A nanobody against a DUF3310 protein, one side chain at a time

The surface this nanobody covers is a mostly helical patch on a DUF3310 domain-containing protein from Pseudomonadales. Two glutamates and an arginine form a charged end, and beyond them lies a largely nonpolar stretch of methionine, valine, alanine and leucine.

The target sequence is: MVNHPPHYTGHPSGVECIEVAEHLPFCLGNAFEYLYLRDAKGNPLENIEKAIWYVNRHQETYPDKPALPEEAREALGMIVVHEPHPFGAAMLLIAGPQQCGSYDACMEMLKAEAERLRSGAAPRQAA

The starting nanobody is: QVQLQESGGGLVQAGGSLRLSCAASGNTYLFNFVGWYRQAPGKEREFVAAIFSDGFTLYADSVKGRFTISRDNAKNTVYLQMNSLKPEDTAVYYCASLLPDYWGQGTQVTVSS

Modelled complex:
């Protein structure tokens, strides 16, 4: 079993990122992880910008995604209900069923949050 | 603009039941992820239950087995059936959508011992 440092594993859902991310195509898995760990590792603004880059890359090159198995859908659902807007919605668009919406909507929400942070607003944290 | 309207709250005796409804006004869209949250006085808002557009459901551990979330897509309405109610279930219950990000005004549920 891989243990994470306490400050790194404190997501309020109690659900590990890998339970969702390992079922995603490479770029979407990276985007999901940058959002999940946005406050635990590095700079929140940079992590959001990296997530945007990976979502856009996925859309440009290989936009398909497989449906998550039931266990990963449950994991995703539990993560997103503990996330503040826009992160719960963005994660749902990255990892959820295809009919949830578009990658453009995901990137628009994240870009607005990045701009909010650039203007000096406080990071929004999972609870 | 879309608004979520909760109804069905009230005062109920412990062990009793209530059914909450969440309807979207002026909206024909199916919500992709709709959830119920609750907030007791002086406490943080907490997750209760959620449902995807295809019927997949989620529950907080504290309500699992007692509460059932369902949806009626024809009426664009989500329901929360609350059975075996306890005093600790007393809270304002909010209906919320993640996609789009909309919140209801809340409905009070009070469970007396």
């Amino acid at each position: 079993m891989v243990n994470h440092p306490p400050h790194y594993t404190g997501h309020p859902s109690g659900v590990e990122c890998i339970e969702v991310a390992e079922h995603l195509p490479f770029c979407l898995g990276n985007a999901f992880e940058y959002l999940y760990l946005r406050d635990a590792k590095g700079n929140p603004l940079e992590n959001i910008e990296k997530a945007i880059w990976y979502v856009n890359r996925h859309q440009e090159t290989y936009p398909d995604k497989p449906a998550l198995p039931e266990e990963a859908r449950e994991a995703l659902g539990m993560i997103v209900v503990h996330e503040p807007h826009p992160f719960g919605a963005a994660m749902l668009l990255i990892a959820g069923p295809q009919q949830c919406g578009s990658y453009d909507a995901c990137m628009e929400m994240l870009k607005a949050e990045a701009e909010r942070l650039r203007s000096g607003a406080a990071p929004r944290q999972a609870a | 603009q879309v608004q979520l309207q909760e109804s069905g709250g009230g005062l109920v005796q412990a062990g009793g039941s209530l059914r909450l409804s969440c309807a979207a006004s002026g909206n024909t869209y199916l919500f992709n992820f709709v959830g119920w949250y609750r907030q007791a006085p002086g406490k943080e808002r907490e997750f209760v239950a959620a449902i995807f557009s295809d019927g997949f459901t989620l529950y907080a551990d504290s309500v699992k087995g007692r509460f059932t979330i369902s949806r009626d897509n024809a009426k664009n309405t989500v329901y929360l059936q609350m059975n075996s109610l306890k005093p600790e279930d007393t809270a304002v219950y909010y209906c919320a959508s993640l996609l789009p990000d909309y919140w209801g005004q809340g409905t009070q549920v009070t469970v007396s011992s």

Residues are numbered sequentially along each chain, without an antibody numbering scheme. All structures and binding effects here are computed, not measured.

At the start, the nanobody's CDR2 loop covers the charged end, around the target's E70, R73 and E74. CDR1 reaches the target's V80, V81, L92 and C100, while CDR3 meets V80, H85, A89, L92 and L93. The framework contributes F47, which rests on the target's M78 and V81. Each step makes one mutation in the current lead, the best nanobody so far, which to begin with is the starting design.

The first step is L58->G, in CDR2. All told, this variant is predicted to bind the target far more weakly than the current lead. L58 lies against the target's E74 and G77, and with glycine in its place the nanobody has no reliable modelled position. A glycine in a helix, such as the target's G77, leaves room for a partner's side chain, and the leucine probably fills that space.

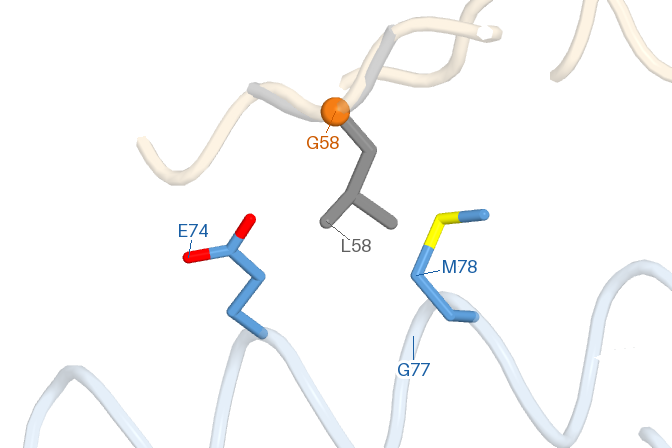
L58->G laid onto the earlier design's pose near target E74, G77 and M78, with the old side chain in gray, the new one in orange and target residues in blue. The close-ups each come from a single predicted structure, whose polar contacts are dashed; the description keeps to bonds found in a majority of the models.

The L58->Q variant is expected to show far weaker binding than the current lead. The contacts with the target's E74 and G77 again give way to an uncertain placement. Glutamine is roughly the size of leucine but ends in a polar amide, which suggests that bulk alone is not enough here.

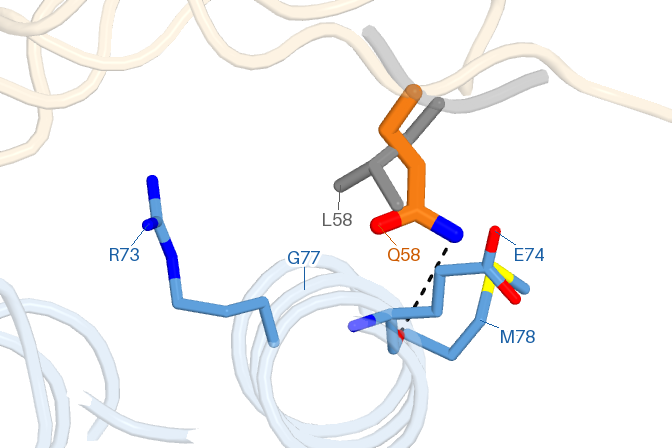
L58->Q with target R73, E74, G77 and M78.

Binding after F52->R, also in CDR2, is predicted to be far weaker. The phenylalanine sits against the target's R73 and L92, whereas arginine puts a positive charge close to that of R73. The binder's D54 also loses its salt bridge to R73, and its F33 loses contact with the target's V81. Repulsion between the two arginines is a likely cause.

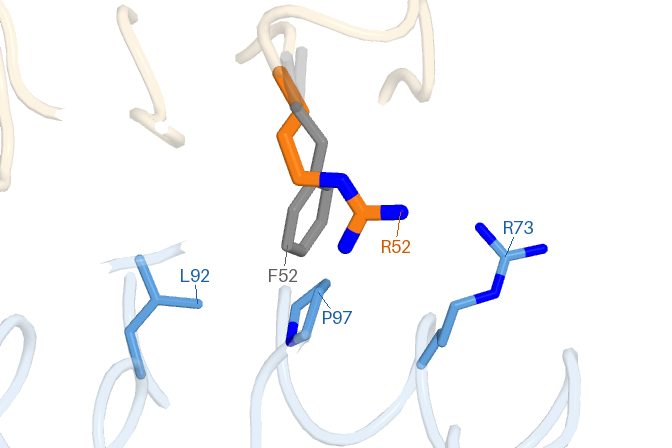
F52->R with target R73, L92 and P97.

F52->I may, by the prediction, make the nanobody a less potent binder than the current lead. Isoleucine touches the target's P97 in place of R73 and L92, and a new salt bridge between the binder's K64 and the target's E74 does not make up the difference. A flat ring can lie along an arginine side chain, and a branched aliphatic group probably does this less well.

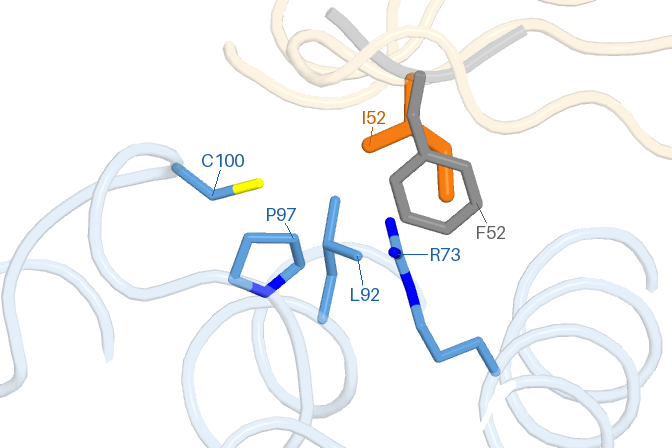
F52->I with target R73, L92, P97 and C100.

A50->H, when placed in CDR2 of the current lead, shifts modelled binding sharply for the worse. The alanine has no consistent contact with the target. Histidine reaches the target's V81, but the binder's F52 comes away from the target's L92. The larger side chain may crowd an already fitted region, so that the added contact costs more than it brings.

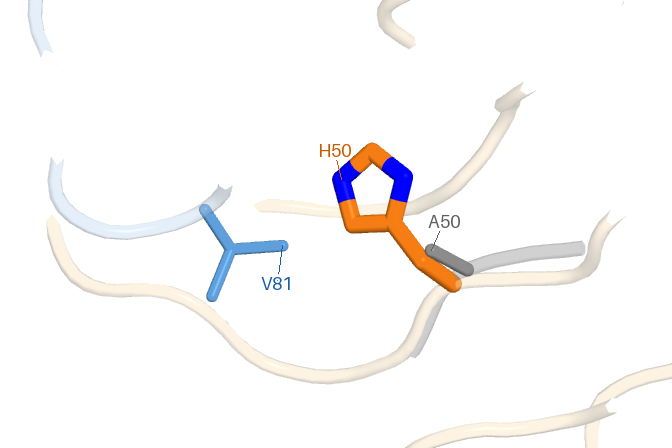
A50->H with target V81.

Should F52->L be made, recognition of the target is expected to deteriorate. Like isoleucine, leucine trades the target's R73 and L92 for P97. Two aliphatic replacements with the same result suggest that the ring's shape matters beyond its being hydrophobic.

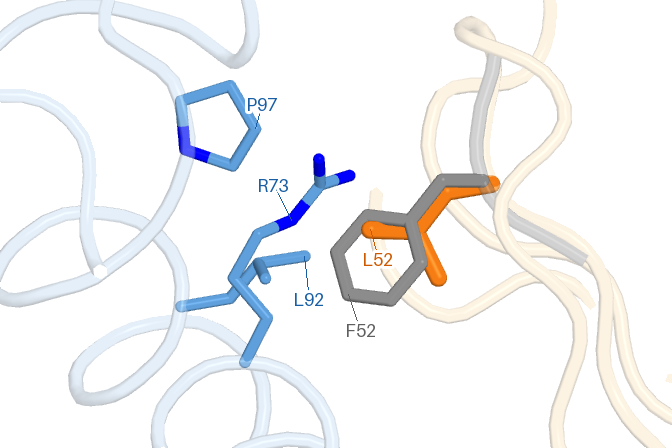
F52->L with target R73, L92 and P97.

Next comes D54->T, in CDR2. On balance, the variant binds far more weakly in the calculation. Aspartate forms a salt bridge with the target's R73, which neutral threonine cannot do, and no dependable arrangement of the complex emerges. The charge pair may help fix the loop against the helix.

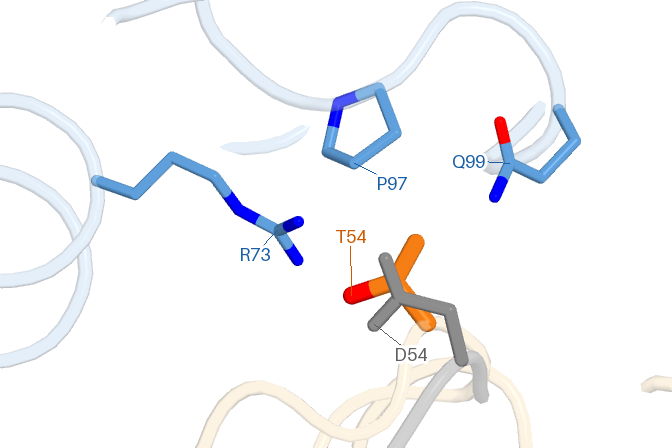
D54->T laid onto the earlier design's pose, with target R73, P97 and Q99.

The F56->S variant, another CDR2 change, is predicted to show weaker binding than the current lead. F56 spreads across the target's E70, R73 and E74, while serine offers just a hydrogen bond to R73. Charged residues have nonpolar stems, and covering those appears to be worth more here than the new polar bond.

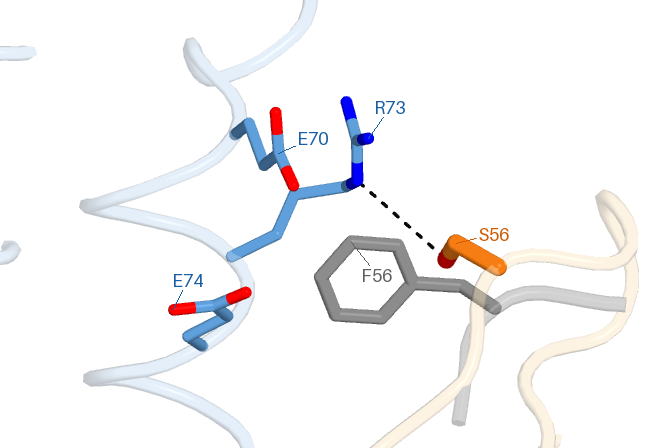
F56->S with target E70, R73 and E74.

Computed binding after F56->Y is weaker. Tyrosine stays against the target's R73 and E74 but loses E70. Its hydroxyl may be awkward to accommodate, though the contacts alone do not settle why so small a change hurts.

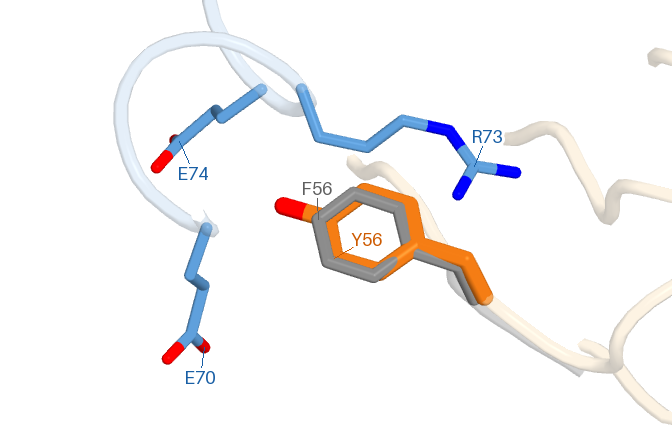
F56->Y with target E70, R73 and E74.

L58->D is predicted to render the nanobody far less potent at binding than the current lead. The binder adopts a different pose, in which the aspartate has no lasting contact with the target. In the old pose its negative charge would sit near the target's E74, a plausible source of repulsion. What all three replacements of L58 share is the loss of a nonpolar side chain.

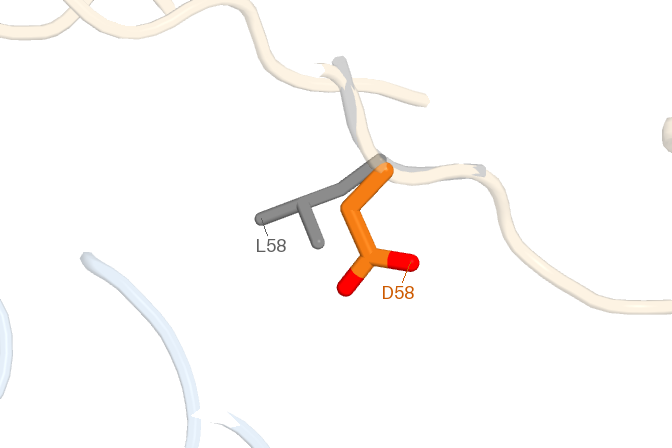
L58->D, with the old binder laid onto the new pose.

D54->G, introduced into the current lead, moves predicted binding a long way in the unfavorable direction. The salt bridge to the target's R73 goes, and the nanobody cannot be placed with any certainty. Glycine may also loosen the loop, but the similar result with threonine points to the missing charge as the common cause.

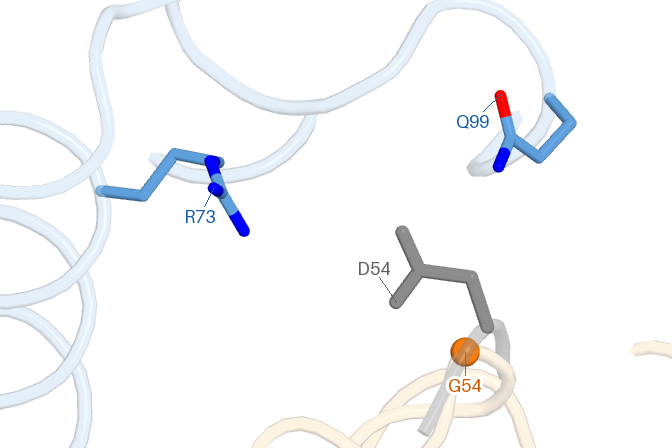
D54->G with target R73 and Q99.

Should L98->I be made in CDR3, recognition of the target is expected to improve. Leucine touches only the target's V80, while isoleucine also reaches V81, G88, A89 and L92. The binder's framework residue Y37 gains a contact with V81 as well. The two side chains are isomers, so the gain likely comes from shape: branching closer to the backbone seems to suit this nonpolar patch. The variant becomes the current lead.

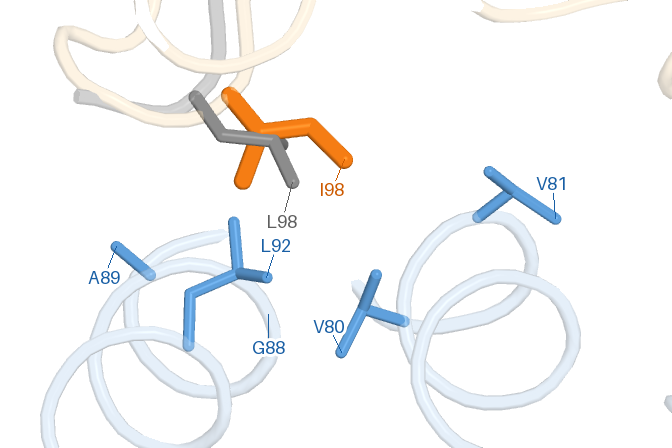
L98->I with target V80, V81, G88, A89 and L92.

The next step adds F56->L. All told, the variant is predicted to bind more strongly than the current lead. Leucine keeps the target's R73 and E74 and gives up E70. Nearby, the binder's L58 picks up the target's M78, and its F52 loses the target's L92. Tyrosine had the same direct partners and fared worse, so those contacts do not explain the gain. Perhaps a compact nonpolar side chain covers the stems that serine cannot while letting its neighbors settle. This mutation is carried forward with L98->I.

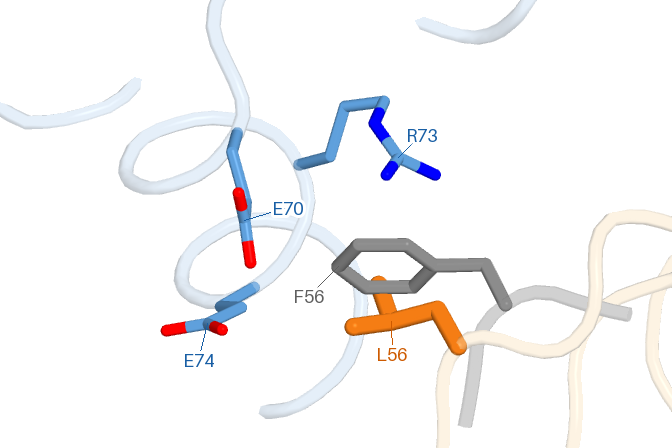
F56->L with target E70, R73 and E74.

The F33->L variant, in CDR1, is expected to show stronger binding than the current lead. In that lead, F33 lies on the target's G77, V80 and V81. Leucine keeps both valines and exchanges G77 for L92. Elsewhere, the binder's L56 reaches the target's E70, while its I98 lets go of the target's V81 and A89. With contacts both gained and lost, a better fit among the aliphatic side chains is a plausible reading. The mutation joins the current lead.

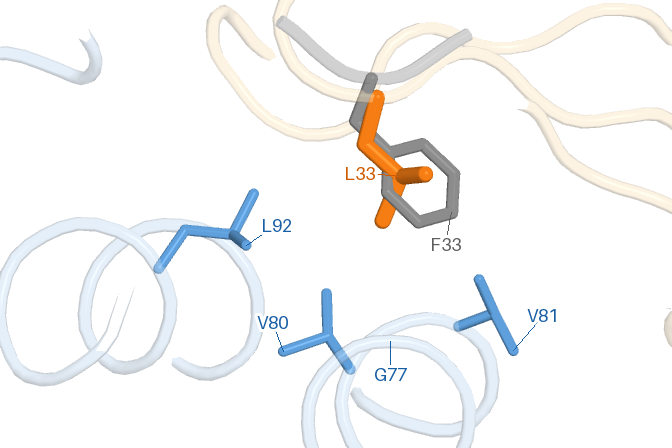
F33->L with target G77, V80, V81 and L92.

Binding after P100->S, in CDR3, is predicted to be about the same. Proline has no regular target partner, and serine only grazes the target's H85. The binder's Y29 gains contact with the target's Q99 and hydrogen bonds to the backbone of Q99 and C100, while its L33 loses the target's V80. These changes may offset one another, and the mutation is not kept.

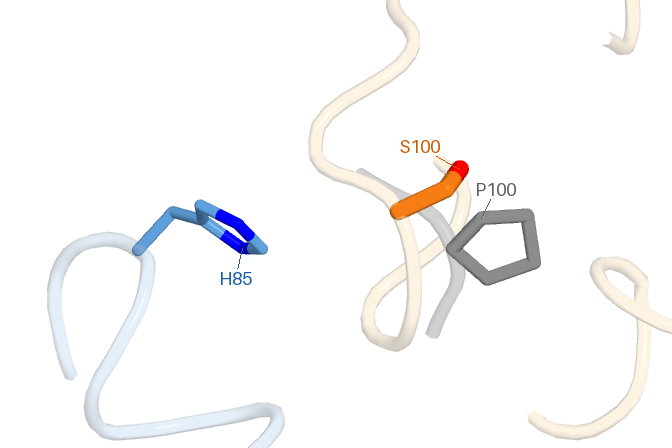
P100->S with target H85.

D101->G, also in CDR3, may leave the nanobody about as potent a binder as the current lead, according to the calculation. Aspartate rests against the target's H85, which glycine scarcely reaches. The binder's L33 and L99 also lose the target's V80 and L92, respectively. The contact with H85 seems to contribute little, and the current lead stays as it is.

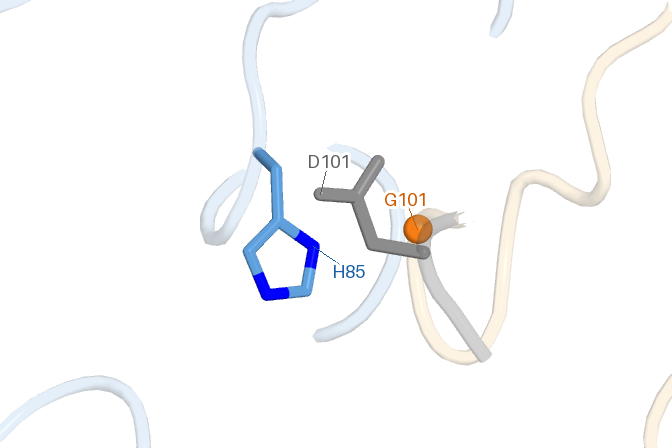
D101->G with target H85.

The best design overall carries F33->L, F56->L and L98->I. It is predicted to bind far better than the start, and its interface is modelled with confidence.

Its sequence is: QVQLQESGGGLVQAGGSLRLSCAASGNTYLFNLVGWYRQAPGKEREFVAAIFSDGLTLYADSVKGRFTISRDNAKNTVYLQMNSLKPEDTAVYYCASILPDYWGQGTQVTVSS

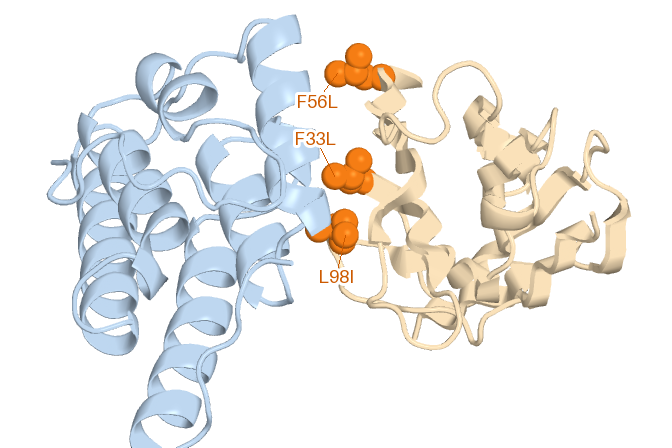
The final complex, with the target in pale blue, the binder in pale orange and the side chains that differ from the start as orange spheres.

Against this target, the predictions favor well-fitted nonpolar side chains together with one salt bridge. Over the target's V80, V81 and L92, they prefer leucine at binder position 33 and isoleucine at 98. The binder's Y37, F47 and L99 also cover this patch, though no mutation tests them. Along the helix from the target's E70 to M78, they favor leucines at binder positions 56 and 58 and an aspartate at 54 to pair with the target's R73. Phenylalanine is the best residue tried at binder position 52, even though its contact has moved to the target's G77 in the final model.

In the binder, the predictions argue against a positive charge at 52, removal of the charge at 54, glycine or polar residues at 58, serine or tyrosine at 56, and histidine's extra bulk at 50. Positions 100 and 101 tolerate the changes tried. Every predicted gain comes from exchanging one hydrophobic side chain for another of equal or smaller size, though the same kind of exchange is unfavorable at 52, so shape has to be matched position by position.